The target is the chemotaxis protein CheA from Desulfovibrio, possibly a single domain of it: MQGNDEVRSLFEEESRERLAAIERGLLDLEKHGADADQAMIHGIFREAHSVKAGANLLGLKSIESLAHKLENVLEMIRRGELTPTGRIVSILLEGLDALQDLLEDLDGSESRDISRPLERLARVESLRR

The starting binder is a 122-residue nanobody (VHH): QVQLQESGGGLVQAGGSLRLSCAASGNTSWIRSYGWYRQAPGKEREFVASITRLGKTEYADSVKGRFTISRDNAKNTVYLQMNSLKPEDTAVYYCAVSDDYRLSSVSDADYWGQGTQVTVSS

Predicted structure:
Amino acid sequence: MQGNDEVRSLFEEESRERLAAIERGLLDLEKHGADADQAMIHGIFREAHSVKAGANLLGLKSIESLAHKLENVLEMIRRGELTPTGRIVSILLEGLDALQDLLEDLDGSESRDISRPLERLARVESLRR
Amino acid sequence: QVQLQESGGGLVQAGGSLRLSCAASGNTSWIRSYGWYRQAPGKEREFVASITRLGKTEYADSVKGRFTISRDNAKNTVYLQMNSLKPEDTAVYYCAVSDDYRLSSVSDADYWGQGTQVTVSS
């Protein structure tokens, strides 16, 4: 159990840093609009992917699902299929909020209600063509 | 409801430093950003600095490089470290909070502290 606790603690710490990087990138994207840096968009996508992958390895299904939805929306932005408007950025920030809540209580994360942020992200994702 | 308690103001000579604190208590789970604003006599309240829940900071141009906002998540406390103070920094400094990540104008703030006086003498 100690090895598992240490791995979970490391995942929590690393994921907090990744969420902070995503937040900074999203707020910068909103400010720059059409002038958004593609390298920044790619970086934000990689951060979300890493959170998803770590959650998968640890069996943290709620975190994985939410990170996966975030990743999908960020991929649409990266591919130019979706513009990061203030509304879209707000939905993504709500998803980050929910992820941070889950990370603050990993043991309780699988029972926490995340239906609203998942539904909002899924609705955005459904705009994919 | 949330209560904001500011501290750390005072009188300081130009070039000196002060550290302001703002402790938030009560229902704080909705807060997504903390900010510092200031109001000099005869002037409108203006933005100084903000920090989001996840640590992104913003500063007014007039304080960049001299002031640092930081947050202690465990204590729900935000700090403003003010270095290289100038007489024009003299003002009442207000702590503010918002449920929006985008805290930069006075209208963005949902709740305000009572303010703490900072006086910078030449």
């Amino acid at each position: 159990m100690q090895g598992n606790d240490e791995v979970r603690s490391l995942f929590e710490e690393e994921s907090r840093e990744r969420l902070a990087a995503i937040e900074r990138g999203l707020l910068d994207l909103e400010k720059h609009g059409a002038d958004a840096d593609q390298a920044m968009i790619h970086g934000i996508f990689r951060e979300a992917h890493s959170v998803k992958a770590g959650a998968n390895l640890l069996g943290l299904k709620s975190i994985e699902s939410l990170a996966h939805k975030l990743e999908n929306v960020l991929e649409m932005i990266r591919r130019g299929e979706l513009t990061p408007t203030g509304r879209i950025v707000s939905i993504l920030l709500e998803g980050l909020d929910a992820l941070q809540d889950l990370l603050e209580d990993l043991d309780g994360s699988e029972s926490r209600d995340i239906s609203r942020p998942l539904e909002r992200l899924a609705r955005v994702e459904s705009l994919r063509r | 409801q949330v209560q904001l308690q500011e501290s750390g103001g005072g009188l300081v000579q130009a070039g000196g430093s002060l550290r302001l604190s703002c402790a938030a208590s009560g229902n704080t789970s909705w807060i997504r950003s903390y900010g510092w604003y200031r109001q000099a006599p005869g002037k409108e309240r203006e933005f100084v600095a903000s920090i989001t829940r996840l640590g992104k900071t913003e500063y007014a141009d007039s304080v960049k490089g001299r002031f640092t906002i930081s947050r202690d998540n465990a204590k729900n406390t935000v700090y403003l470290q003010m270095n290289s103070l100038k007489p024009e920094d003299t003002a009442v400094y207000y702590c503010a909070v918002s449920d929006d990540y985008r805290l930069s104008s006075v209208s963005d703030a949902d709740y305000w502290g009572q303010g703490t006086q900072v006086t910078v003498s030449s």

The site is a helical surface of CheA where Leu19, Leu27, Leu93 and Leu96 lie among charged residues. Most of these are acidic, including Glu23, Glu30, Glu94, Asp97, Asp101 and Glu104, though a few, such as Arg24 and Lys31, are basic. Numbering is sequential along each chain and follows no antibody scheme.

All structures and outcomes here are computed predictions, and none has been checked by experiment. Each step makes substitutions in the current lead, initially the starting nanobody, which has no reliably predicted binding mode.

## Step 1: p.Thr52Ile

In simulations of the complex, the CDR2 variant p.Thr52Ile binds less favorably than the current lead. Neither design can be placed on CheA with confidence, so contacts do not explain the difference. Thr52 stays.

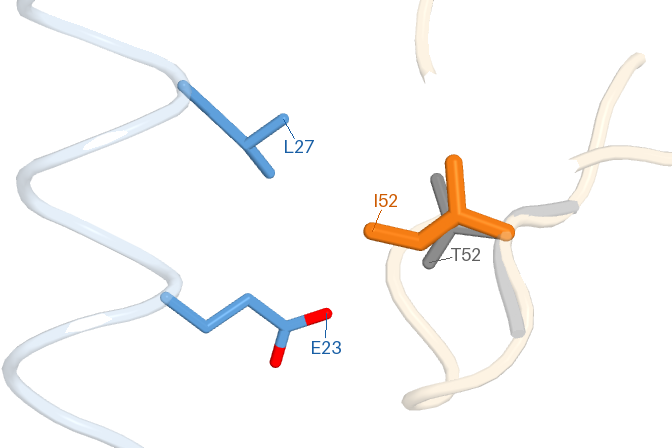
The p.Thr52Ile substitution, with the old binder laid onto the new pose, the old side chain gray, the new one orange and CheA Glu23 and Leu27 blue. Each close-up shows one of several predicted models, with close polar atoms joined by dashes; the description keeps to bonds found in a majority of the models.

## Step 2: p.Tyr101Pro

With p.Tyr101Pro in CDR3, predicted affinity is roughly maintained. Proline removes an aromatic ring and restricts the backbone, but with both poses uncertain, the tie says little about the interface. The lead keeps Tyr101.

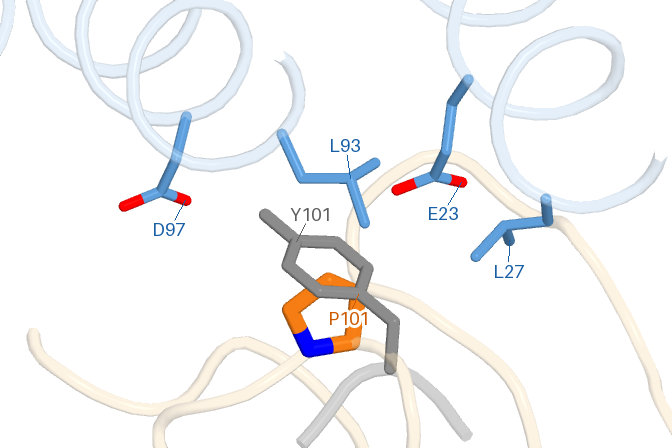
The p.Tyr101Pro substitution with CheA Glu23, Leu27, Leu93 and Asp97.

## Step 3: p.Lys56Phe + p.Asp99Ser

If p.Lys56Phe + p.Asp99Ser goes ahead, the current lead is predicted to be outperformed. A defined pose now emerges, in which Phe56 in CDR2 rests against CheA Arg24 and Leu27 while its backbone hydrogen-bonds to CheA Glu23. Ser99 in CDR3 makes no lasting contact.

An aromatic ring plausibly suits that leucine and arginine better than a positively charged lysine does. Removing the binder's Asp99 could also ease repulsion from the acidic surface, so neither substitution can take sole credit. Both are carried forward.

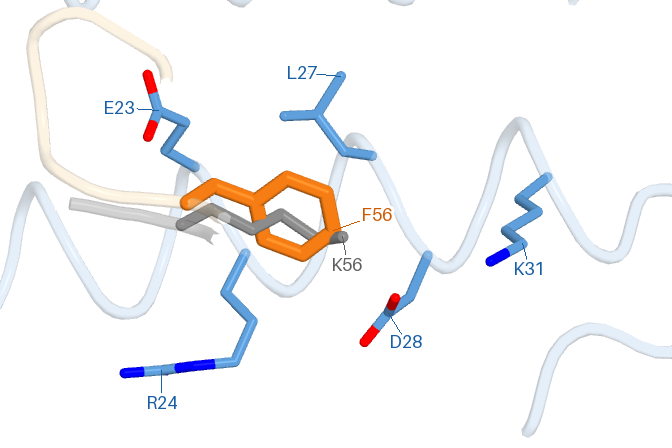
The p.Lys56Phe substitution with CheA Glu23, Arg24, Leu27, Asp28 and Lys31.

## Step 4: p.Arg53Asn + p.Leu54His

There is reason to expect that p.Arg53Asn + p.Leu54His makes binding much weaker. In the lead's CDR2, Arg53 forms salt bridges with CheA Asp97, Asp101 and Glu104, while Leu54 nestles among CheA Leu19, Glu23, Leu96 and Gln100. The variant has no dependable pose and is dropped. The lost charge, the more polar residue at 54, or both could be responsible.

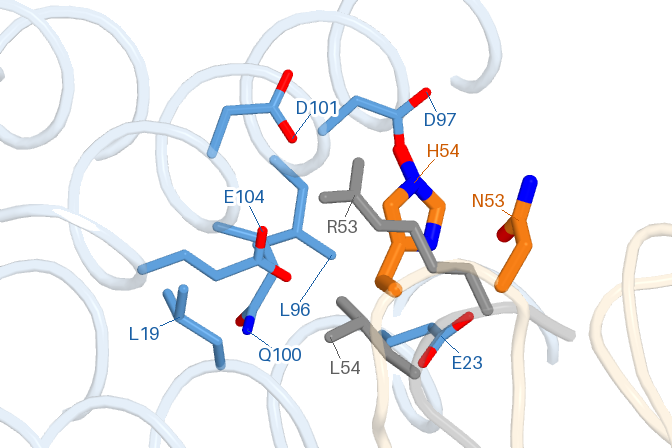
The p.Arg53Asn + p.Leu54His pair with CheA residues including Leu19, Leu96, Asp97, Asp101 and Glu104.

## Step 5: p.Arg102Thr

Modelled with CheA, the p.Arg102Thr variant binds far less favorably than the current lead. Arg102 in CDR3 forms a salt bridge with CheA Glu30 and hydrogen-bonds to the target's Ser90 and Gly86 backbone. Short, neutral threonine probably cannot span these partners, and the pose becomes uncertain. Arg102 stays.

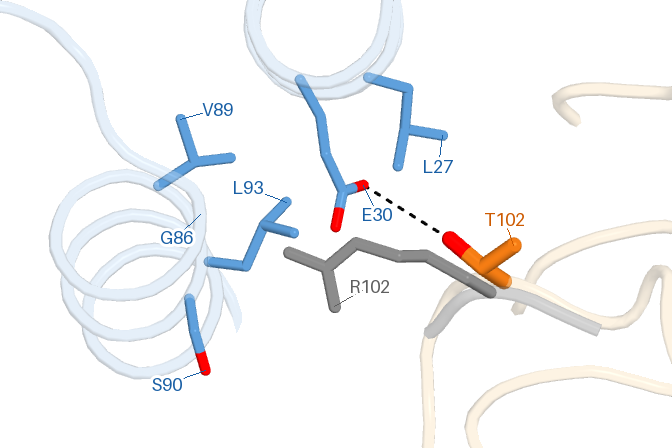
The p.Arg102Thr substitution with CheA residues including Glu30, Gly86 and Ser90.

## Step 6: p.Arg53Lys + p.Arg102Lys

The predicted affinity of the p.Arg53Lys + p.Arg102Lys variant falls sharply. Both arginines meet acidic CheA residues in the lead, yet lysines of the same charge yield no settled pose. Charge alone therefore seems insufficient at one or both positions, and the pair is discarded.

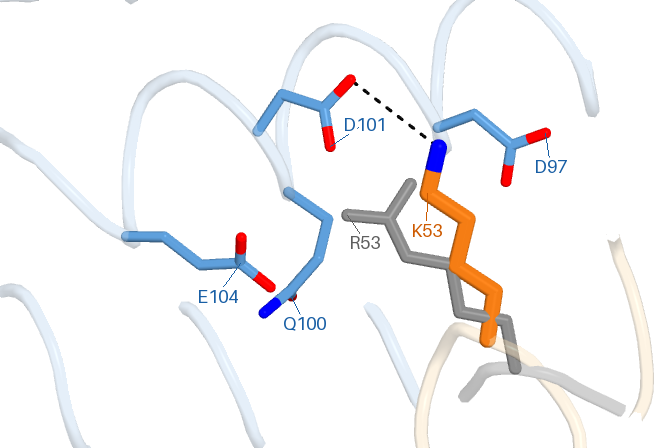
The p.Arg53Lys substitution with CheA Asp97, Gln100, Asp101 and Glu104.

## Step 7: p.Thr52His + p.Phe56Trp

If p.Thr52His + p.Phe56Trp is made, the current lead is expected to remain the better binder by far. The lead's Thr52 touches and hydrogen-bonds to CheA Glu23, and its Phe56 lies against the same helix. Both replacements are larger and may crowd this patch, though the variant's placement is too doubtful to show a clash. Neither is kept.

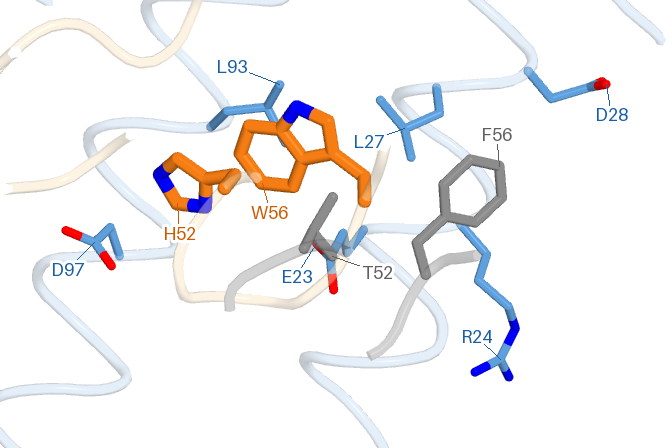
The p.Thr52His + p.Phe56Trp pair with CheA residues including Glu23, Arg24 and Leu27.

## Step 8: p.Thr52Arg + p.Leu54Ala

The p.Thr52Arg + p.Leu54Ala pair can be expected to weaken binding greatly. Arginine could in principle pair with CheA Glu23, but it needs much more room than threonine. Alanine, meanwhile, removes most of the side chain that meets CheA Leu19 and Leu96. Either change might explain why no clear pose survives, and the lead stands.

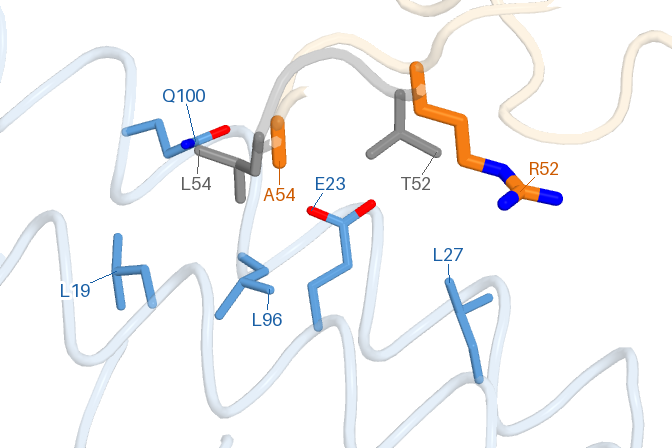
The p.Thr52Arg + p.Leu54Ala pair with CheA Leu19, Glu23, Leu27, Leu96 and Gln100.

## Step 9: p.Glu58Gln

In simulations, the p.Glu58Gln variant binds about as favorably as the current lead. Glu58 in CDR2 forms a salt bridge with CheA Lys31, whereas glutamine finds no steady partner. The bridge apparently adds little, perhaps because water competes for both charges. Glu58 is retained.

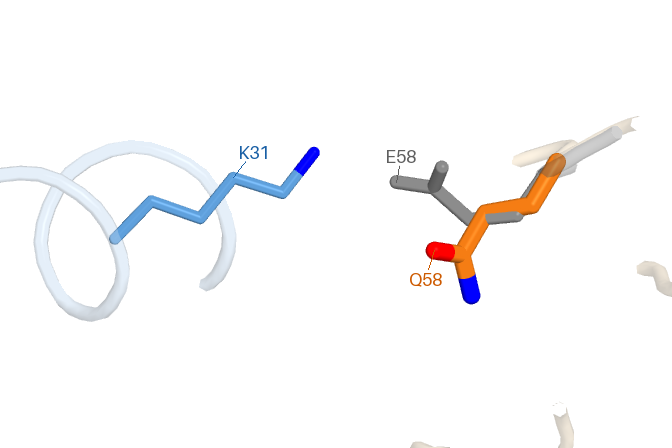
The p.Glu58Gln substitution with CheA Lys31.

## Step 10: p.Leu54Tyr + p.Tyr101Asn

With p.Leu54Tyr + p.Tyr101Asn, computed affinity decreases steeply. Tyrosine may be too bulky for the space Leu54 fills by CheA Leu19 and Leu96, while asparagine may forfeit the packing of the binder's Tyr101 against CheA Leu93. The variant cannot be positioned reliably, the two effects cannot be separated, and neither substitution is adopted.

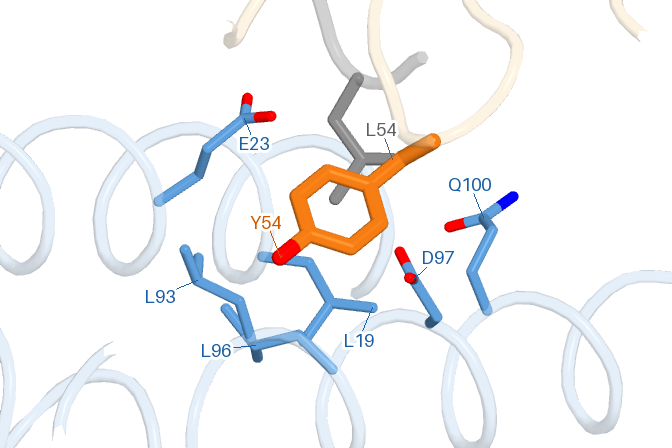
The p.Leu54Tyr substitution with CheA residues including Leu19, Glu23, Leu96 and Gln100.

## Step 11: p.Arg102Lys

If p.Arg102Lys goes ahead alone, the current lead is predicted to be much the better binder. This isolates half of step 6, and it is enough to unsettle the pose. Arginine's flat guanidinium group can donate hydrogen bonds in several directions, whereas lysine's single amine probably cannot serve CheA Glu30, Gly86 and Ser90 together. Arg102 stays, and the separate cost of lysine at 53 remains unknown.

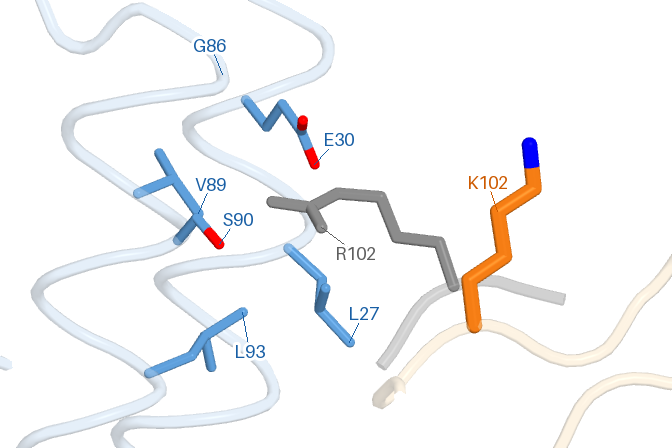
The p.Arg102Lys substitution with CheA residues including Glu30, Gly86 and Ser90.

## Step 12: p.Thr52His + p.Tyr101Lys

There are grounds to expect that p.Thr52His + p.Tyr101Lys makes binding far weaker. Histidine replaces a compact neighbor of CheA Glu23, and lysine replaces the aromatic residue beside CheA Leu93. No trustworthy pose results, suggesting that added positive charge does not make up for altered shape, even on this acidic surface. The lead is unchanged.

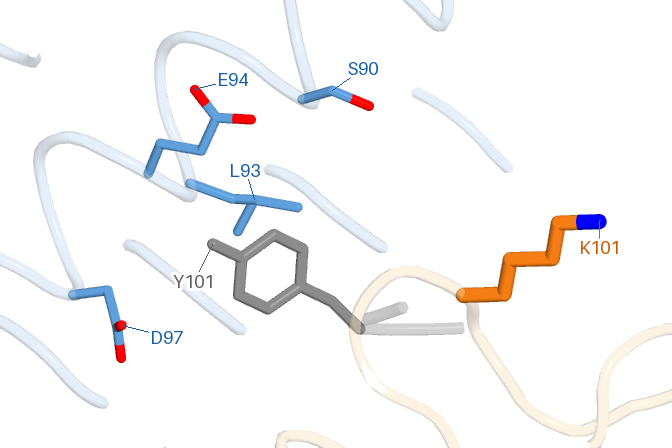
The p.Tyr101Lys substitution, with the variant laid onto the earlier design's pose, beside CheA Ser90, Leu93, Glu94 and Asp97.

## Step 13: p.Leu54Gln + p.Phe56Asp

In the modelled complex, p.Leu54Gln + p.Phe56Asp binds much less favorably than the current lead. Two hydrophobic binder residues that cover CheA leucines become polar, and the binding mode is no longer clear. Lost nonpolar packing is a likely cause, and the aspartate may also be repelled by CheA Glu23 and Asp28. Both are dropped.

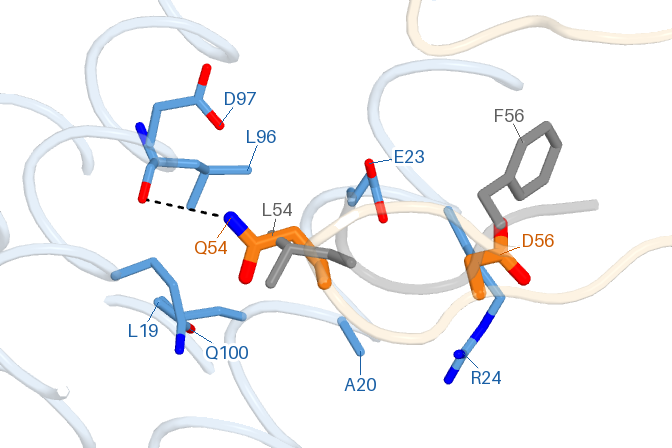
The p.Leu54Gln + p.Phe56Asp pair with CheA residues including Leu19, Glu23, Arg24 and Leu96.

## Step 14: p.Thr52Ser + p.Phe56Glu

For p.Thr52Ser + p.Phe56Glu, predicted affinity drops heavily. Serine keeps a hydroxyl that could bond to CheA Glu23 but loses a methyl group, while glutamate puts a charge where the ring met CheA Arg24 and Leu27. The missing ring is a plausible, unisolated cause of the now uncertain pose. The lead stays as it is.

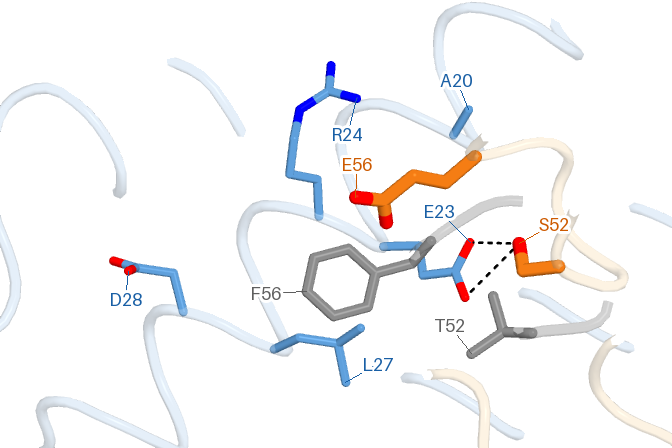
The p.Thr52Ser + p.Phe56Glu pair with CheA Ala20, Glu23, Arg24, Leu27 and Asp28.

## Step 15: p.Phe56Tyr

If p.Phe56Tyr is made, the current lead is expected to be outperformed. The ring still lies against CheA Arg24 and Leu27, and the residue gains hydrogen bonds to CheA Asp28 and Lys31, although its backbone bond to Glu23 is not seen. The hydroxyl likely helps by reaching the polar rim of the patch while preserving the packing. Tyr56 joins the lead.

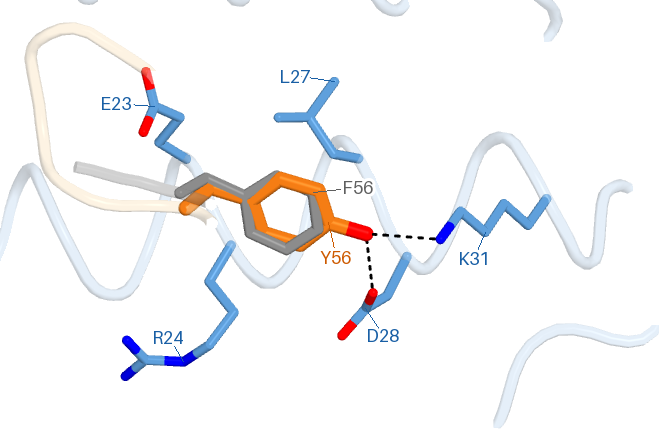
The p.Phe56Tyr substitution with CheA Glu23, Arg24, Leu27, Asp28 and Lys31.

## Step 16: p.Thr52Ile

There is reason to expect that p.Thr52Ile makes binding much stronger in this lead. Isoleucine gives up threonine's hydrogen bond to CheA Glu23 but still touches that residue and now reaches CheA Leu27. The binder's Leu54 backbone gains a hydrogen bond to Glu23, which may compensate. Elsewhere, the salt bridge from Arg32 in CDR1 moves from CheA Asp97 to Glu94, and the binder's Arg53 loses its own bridge to Asp97.

The substitution is kept, although it is unfavorable in step 1. The lead has since acquired Tyr56 and Ser99, so the extra nonpolar surface probably pays off only once the rest of the binder supports a defined pose.

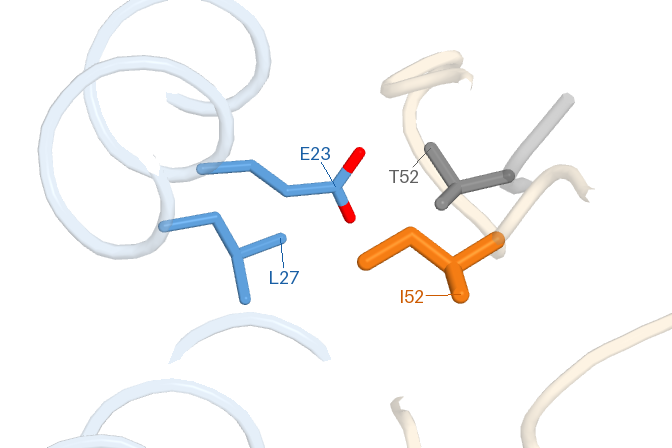
The p.Thr52Ile substitution with CheA Glu23 and Leu27.

## The final design and what CheA wants

The best design is p.Thr52Ile + p.Lys56Tyr + p.Asp99Ser, which has a confidently modelled interface and is predicted to bind far better than the start: QVQLQESGGGLVQAGGSLRLSCAASGNTSWIRSYGWYRQAPGKEREFVASIIRLGYTEYADSVKGRFTISRDNAKNTVYLQMNSLKPEDTAVYYCAVSSDYRLSSVSDADYWGQGTQVTVSS

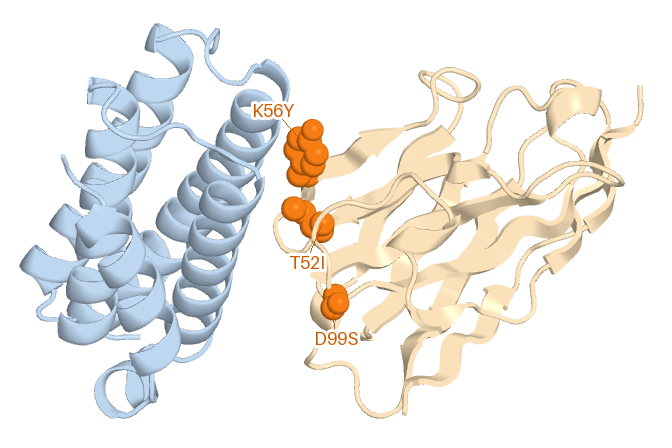
The whole final complex, with CheA pale blue, the nanobody pale orange and the side chains that differ from the start as orange spheres.

The predictions favor a CDR2 that covers the target's leucines: a branched aliphatic Ile52 in this background, Leu54 against CheA Leu19 and Leu96, and an aromatic residue at 56, with tyrosine preferred to phenylalanine. In the final model, Tyr56 hydrogen-bonds to CheA Lys31 but no longer to Asp28, and the backbones of binder residues 54 to 56 all bond to CheA Glu23.

Around this center, they favor binder arginines facing the target's acids: Arg102 at Glu30, Arg53 at Asp101 and Glu104, and the untested Arg32 at Glu94. The case is clearest for Arg102, which even lysine cannot replace. The binder's Tyr101 lies along CheA Ser90, Leu93, Glu94 and Asp97 and looks worth keeping, although support for it, Arg53 and Leu54 comes from contacts and paired substitutions. The Glu58 salt bridge appears optional.

The predictions disfavor the combinations that put an acid at binder position 56, histidine or arginine at 52, or a smaller, bulkier or more polar residue at 54. They also suggest that a substitution rejected before there is a defined pose deserves another look once there is one.